Engineer: How does a small helical binder grip a surface crowded with arginines, where charged groups sit beside exposed tryptophans and leucines? The target is a NUDIX domain-containing protein from Rhodobacterales.

Target sequence: MPDHGAIAEQIAALPICWDKKGRLRVLMVTSRDTGRWVMPKGWRMDGKSPWRAAKIEALEEAGAVGSISDQAIGSYHYIKRLRHGEALPCRVVVYPMVVDRLKRRWKERGERKRRWFPPRRAARLVDERELSTLLAGLEDMVRGGTIIGARRKAS

Starting minibinder, 66 residues: QYDFENFSEEEFEQLQLELYRAYQRLVDSGASEAAIEAIKKQMKAHGRAFMKYLNKNDPEFYDDDQ

A model of the two together, with the target as the first chain:
Amino acid sequence: MPDHGAIAEQIAALPICWDKKGRLRVLMVTSRDTGRWVMPKGWRMDGKSPWRAAKIEALEEAGAVGSISDQAIGSYHYIKRLRHGEALPCRVVVYPMVVDRLKRRWKERGERKRRWFPPRRAARLVDERELSTLLAGLEDMVRGGTIIGARRKAS
Amino acid sequence: QYDFENFSEEEFEQLQLELYRAYQRLVDSGASEAAIEAIKKQMKAHGRAFMKYLNKNDPEFYDDDQ
């Protein structure tokens, strides 16, 4: 008997930049519910591509402005725990975004903190194993040219 | 009550994981709303202290407005 179980679909931005010494950084935000460090993420949006929805979440949650890729870098699964023991399995598709600037005022300012982390530190801060693995390997993926769509400035 | 002033980065990271695991167990067991809010409050207090640690010991280049 096949079990098609309803898996909720979400999207996330993985916002990146390079510091003045060329080191790769990942932008994280605190969740509003628990205060733990997470990627900007949310539900799919009617009438928008998933990467455009992820870009909107990065703007609203983190004040991040930049170029998002239409090519997912990966995905991860987690169980969203609801009140009274309910569980909602979720799959989150992750789109890399090269950040050009951070706005000083944005929609969720005051509800969330934001901070740049080295990717390996970000990997230690997230609870989801698949996301941790993605973050731990991010420097190698970028160095190898795997992250494509949000190209650095063309000359 | 934690003495965050002397925490290492590793201790902050480990405590984050422990608090989140405790939160998950309370939710899964159907703990009272008060117990769940109490652990969330601890998680947020830890988060504030960890942010202070990071700002002091590993400053960000985009975070001067916070």

Analyst: Every structure here is a computed model of the complex, and every outcome is a prediction rather than a measurement. Each step makes substitutions in the binder and is compared with the parent sequence, the best design so far.

Engineer: Give a verdict on K41R with D65L: tighter, looser, or the same binding?

Analyst: About the same, by prediction. Position 41 is in the second helix and 65 in the tail loop. With or without these substitutions, the binder has no reliable placement, so there are no contacts to interpret. Neither is kept.

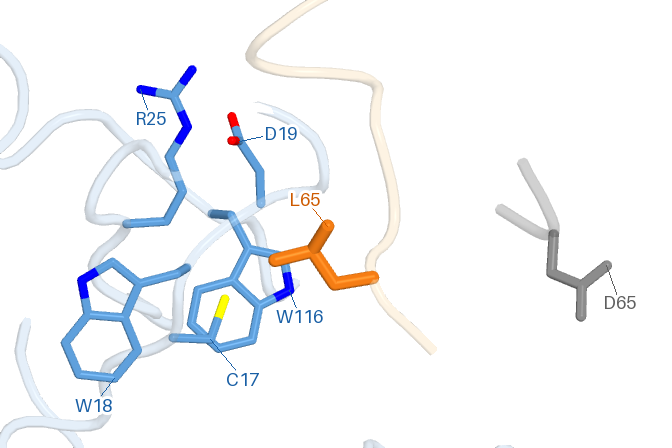
D65L near target Cys17, Asp19 and Trp116, with the old side chain gray, the new one orange and target residues blue. These views use one predicted model apiece and draw its polar contacts as dashes; the text counts only contacts that most of the models share.

Engineer: Does G47S raise, lower, or preserve binding?

Analyst: It raises predicted binding. The binder now takes a definite position, with Ser47 in its second helix resting against target Gly35 and hydrogen-bonding to its backbone. A small hydroxyl plausibly suits the backbone that a glycine leaves exposed, and serine may also steady the helix. This becomes the parent sequence.

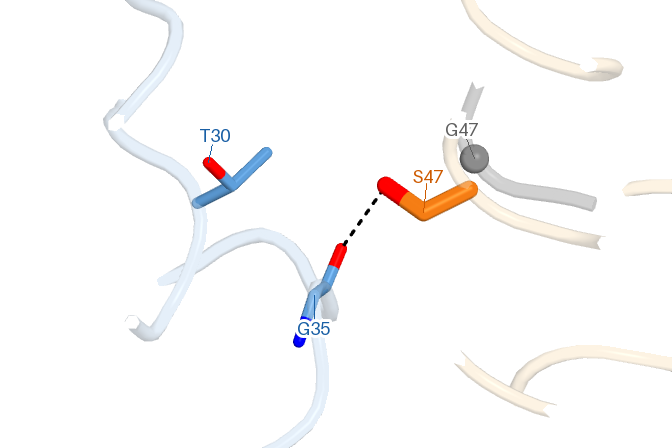
G47S with target Thr30 and Gly35.

Engineer: Are Y23A and V27E likely to reinforce the interaction?

Analyst: No, they are predicted to undermine it severely, and both are dropped. In the parent's first helix, Tyr23 lies against target Thr34 and Val27 against target Arg81. The variant has no dependable placement. Lost aromatic packing or the added charge could be responsible.

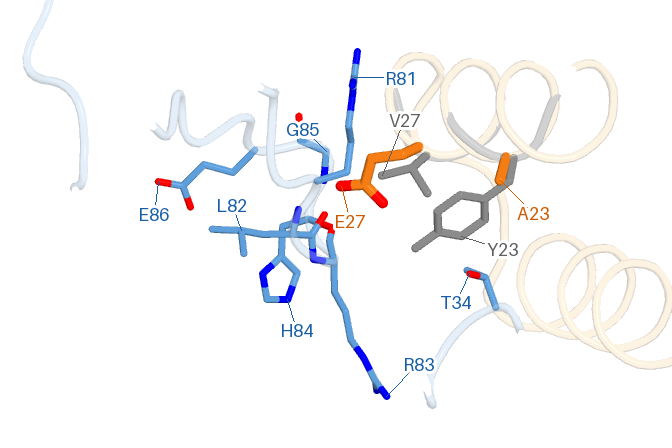
Y23A and V27E with target Thr34 and the stretch from Arg81 to Glu86.

Engineer: Tighter, looser, or the same with N55D and F61G?

Analyst: About the same in the model. At the second helix's end, Asp55 replaces asparagine's hydrogen bond to target Arg115 with a salt bridge. In the tail, Phe61 only grazes target Arg115 and Trp116, whereas Gly61 forms a backbone-to-backbone hydrogen bond with Trp116. Together they bring no clear gain, so the parent stays.

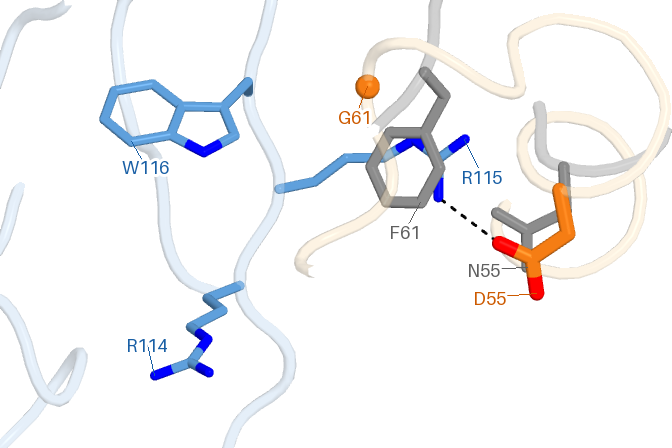
N55D and F61G with target Arg114, Arg115 and Trp116.

Engineer: Indicate whether K56R with D65E raises, lowers, or preserves binding.

Analyst: The pair lowers predicted binding sharply and is discarded. The parent's Lys56, in the second helix, has no lasting contact, and its Asp65 only brushes target Arg104, Arg109 and Arg114. Both charges are conserved, yet the variant cannot be placed reliably. The contacts do not explain this.

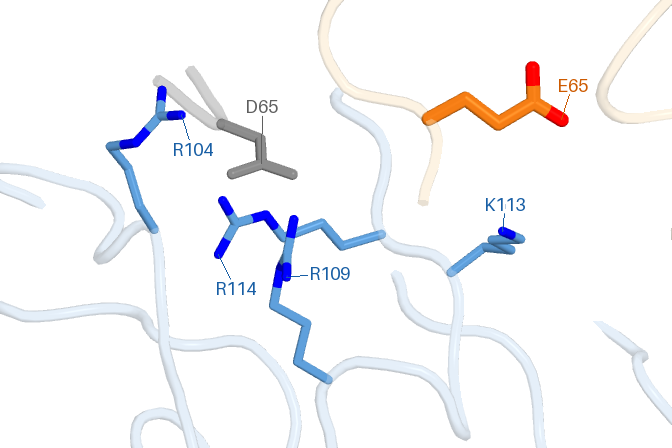
D65E with target Arg104, Arg109, Lys113 and Arg114.

Engineer: Is M43Y likely to strengthen the interaction?

Analyst: No, a large weakening is expected. Met43, in the second helix, sits against target Thr34, and with tyrosine no convincing complex emerges. A rigid ring may not fit where a flexible chain does. Methionine stays.

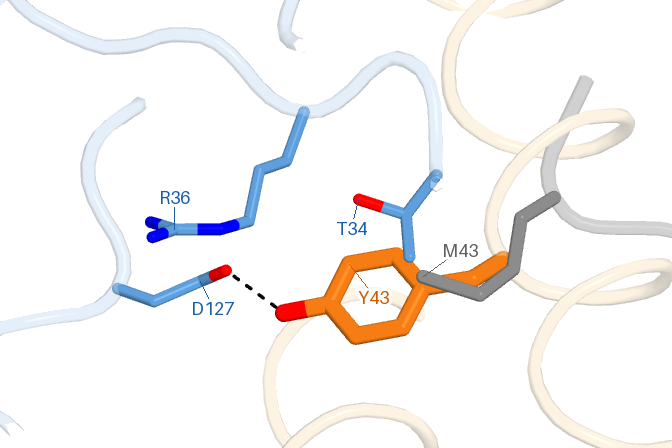
M43Y with target Thr34, Arg36 and Asp127.

Engineer: What is the verdict on its neighbor, K44Y?

Analyst: Much looser, as modelled, so it is not kept. Lys44 skims the target's Arg32, Asp33 and Thr34, while the tyrosine variant has no settled position. The ring may be too bulky beside this target loop.

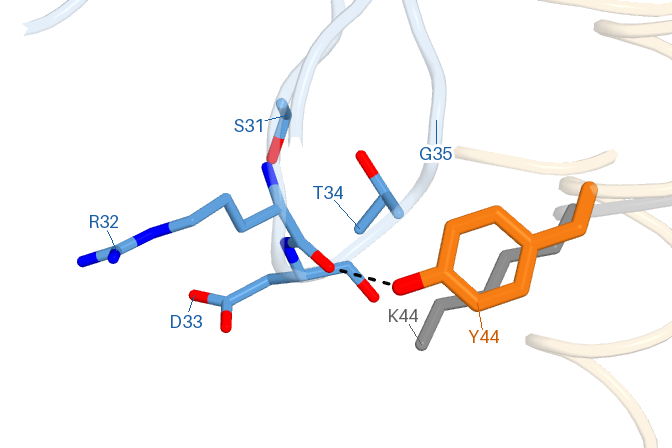
K44Y with the target stretch from Ser31 to Gly35.

Engineer: Do K44M and Y62A raise, lower, or preserve binding?

Analyst: They raise predicted binding, and both enter the parent sequence. Met44 packs against target Thr34, which lysine only skims. In the tail, Ala62 lightly touches target Arg115, where tyrosine has no steady partner. Binder Lys40 loses its salt bridge to target Asp33. A flexible nonpolar chain may suit threonine's methyl group, but neither substitution can be credited alone.

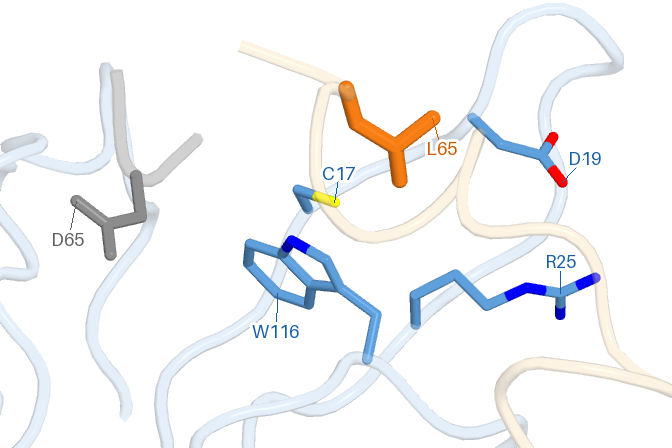
D65L with target Cys17, Asp19, Arg25 and Trp116.

Engineer: One substitution precedes that pair, on the parent carrying only G47S. Is D65L alone likely to reinforce the interaction?

Analyst: No, it is predicted to leave it much as it is. Leu65 trades aspartate's faint contacts with target arginines for packing against target Cys17, Asp19 and Trp116. The tail seems to find another resting place without benefit. Asp65 therefore stays, and it is this unchanged parent that then takes on K44M and Y62A.

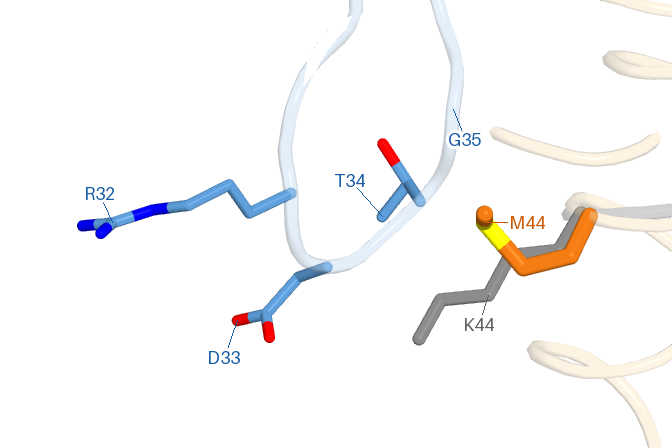
K44M with target Arg32, Asp33, Thr34 and Gly35.

Engineer: Give a verdict on E13Q with Y20Q.

Analyst: Looser, by prediction, and neither is retained. Both sit in the first helix. Glu13 makes a salt bridge with target Arg124 and packs against it and Leu125; Gln13 still touches Arg124 but hydrogen-bonds to its backbone. Gln20 keeps tyrosine's contact with target Asp127 but loses the hydrogen bond and packing with target Arg36. The binder shifts, and new hydrogen bonds from its Gln16 to the target backbone apparently fail to compensate.

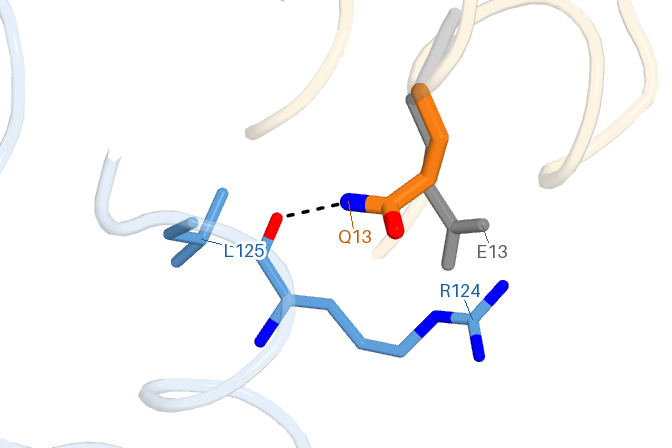
E13Q with target Arg124 and Leu125.

Engineer: Does F61G alone raise, lower, or preserve binding?

Analyst: It raises predicted binding greatly and is carried forward. In this parent, Phe61 lies against target Asp19, Arg25 and Trp116. Gly61 instead bonds backbone to backbone with Trp116, perhaps because glycine lets the tail bend closer. Binder Leu54 gains packing with target Trp37, and binder Gln66 with Trp116, although binder Tyr23 leaves target Thr34 and binder Asp65 loses a salt bridge to target Arg109. The earlier neutral result with glycine could reflect either N55D or the different parent.

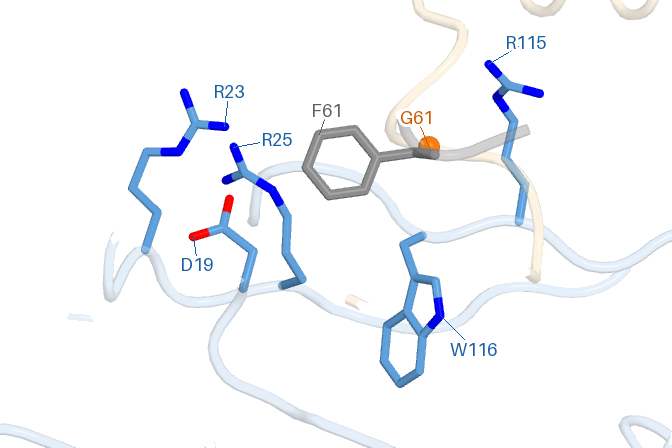
F61G with target Asp19, Arg25, Arg115 and Trp116.

Engineer: Is E10R likely to reinforce the interaction?

Analyst: No, it is predicted to undermine it badly, so Glu10 stays. Neither side chain at this first-helix position holds a target contact, but the binder shifts and its Gln16 and Tyr20 lose target Arg36. Reversing a charge near an arginine-rich surface may cause repulsion at a distance.

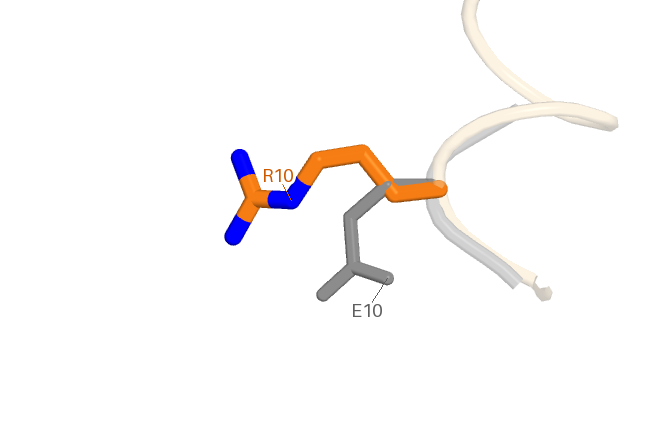
E10R, with no target residue close enough to be drawn.

Engineer: Tighter, looser, or the same with E13D?

Analyst: Far looser in the prediction, and it is dropped. Glu13 pairs with target Arg124 and touches Leu125, whereas the aspartate variant has no trustworthy placement. The charge is unchanged but the chain is one carbon shorter, suggesting that reach matters.

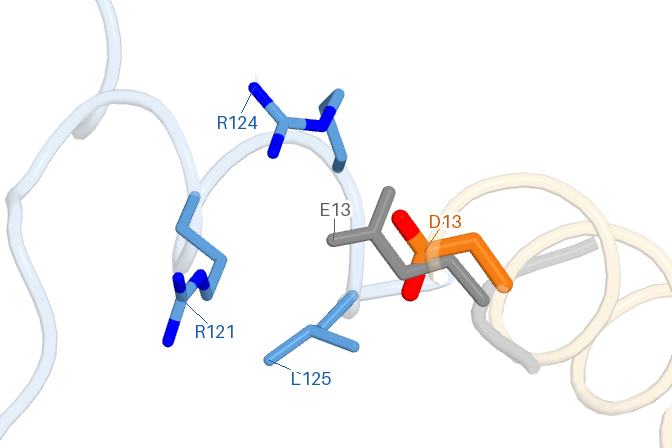
E13D with target Arg121, Arg124 and Leu125.

Engineer: Indicate whether E13K raises, lowers, or preserves binding.

Analyst: It lowers computed binding steeply. Lys13 makes no salt bridge and scarcely reaches target Arg124. The binder moves, losing its Glu9 salt bridge to target Arg121 and its Tyr20 hydrogen bond to target Arg36. Taken with glutamine and aspartate, this suggests a need for both length and negative charge. Glu13 remains.

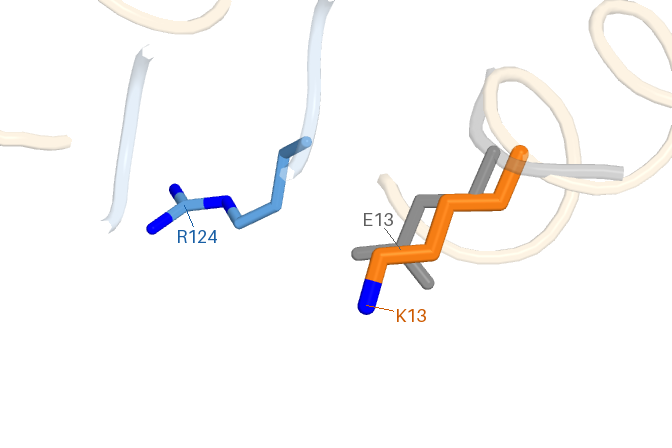
E13K with target Arg124.

Engineer: Is the interaction likely to be reinforced by M51I?

Analyst: Yes, that is the prediction, and it joins the parent sequence. Both side chains pack from the second helix against target Trp37 and Lys113, while binder Gln66 loses contact with target Trp116. The contacts do not account for the gain, though the less flexible isoleucine may fit more snugly.

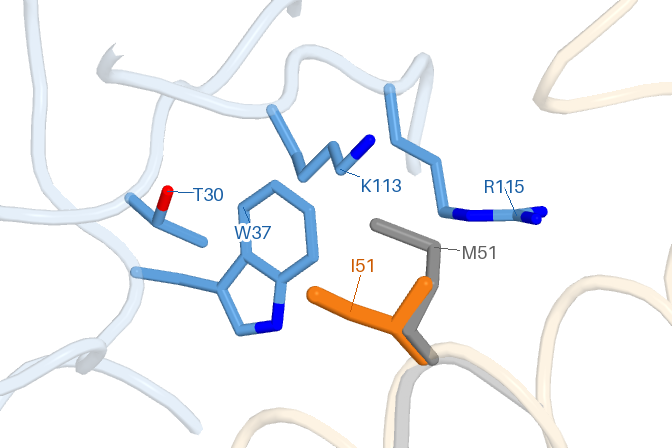
M51I with target Thr30, Trp37, Lys113 and Arg115.

Engineer: What is the verdict on D28A with S29A?

Analyst: About the same predicted binding, so the parent stands. At the first helix's end, Ala28 replaces a salt bridge to target Arg81 with simple packing, and binder Gln24 stops packing against that arginine. Position 29 has no steady contact either way. The salt bridge appears dispensable here.

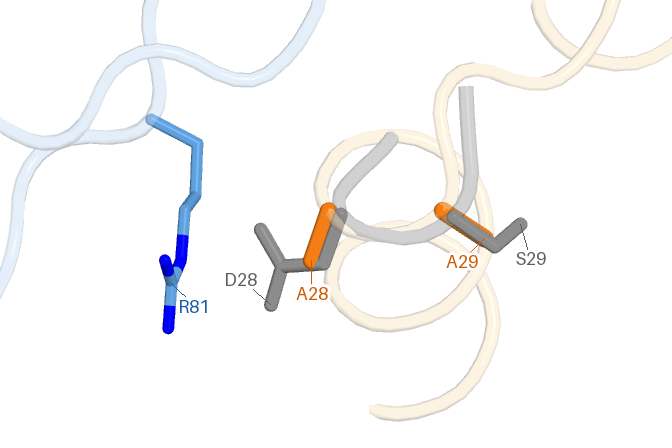
D28A and S29A with target Arg81.

Engineer: Does V27A raise, lower, or preserve binding?

Analyst: It raises modelled binding and is kept. Like valine, Ala27 touches target Arg81. Binder Tyr23 now packs against target Thr34 and Arg81, and binder Gln24 switches from packing against Arg81 to hydrogen-bonding with it. The smaller side chain probably gives these neighbors room to settle.

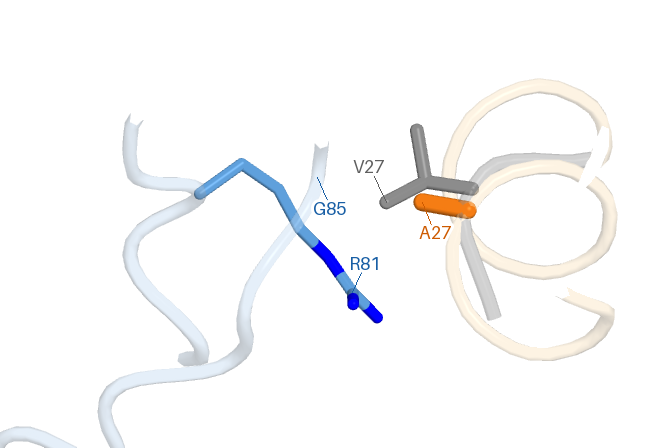
V27A with target Arg81 and Gly85.

Engineer: Which design is best overall?

Analyst: The one carrying V27A, K44M, G47S, M51I, F61G and Y62A, which is predicted to bind far better than the start.

Final sequence: QYDFENFSEEEFEQLQLELYRAYQRLADSGASEAAIEAIKKQMMAHSRAFIKYLNKNDPEGADDDQ

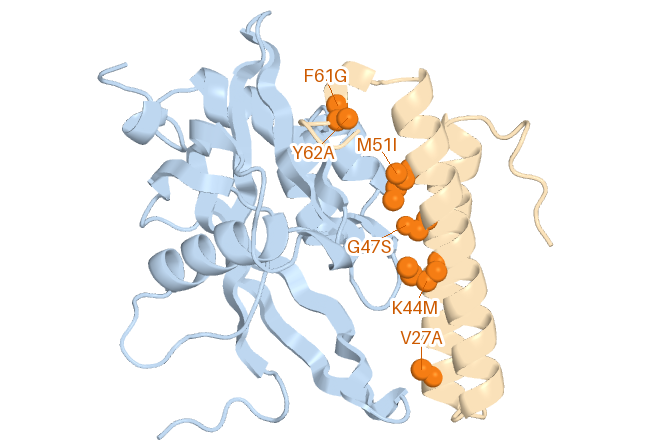
The final complex, with the target pale blue, the binder pale orange and side chains that differ from the start as orange spheres.

Engineer: What does this target want from a binder?

Analyst: The predictions favor acidic side chains that reach its arginines, around a closely fitted center. On the first helix, that means Glu9 and Glu13 facing target Arg121 and Arg124, Tyr20 against target Arg36 and Asp127, and a small residue at 27 beside target Arg81.

On the second helix, they favor flexible methionines at 43 and 44 against target Thr34, serine at 47 for the backbone of target Gly35, and nonpolar Phe50, Ile51 and Leu54 over target Trp37. In the tail, Gly61 pairs with the backbone of target Trp116, while Asp58, Glu60 and Asp64 meet more target arginines.

They disfavor tyrosine at 43 or 44, positive charge at 10 or 13, and a shorter acid at 13.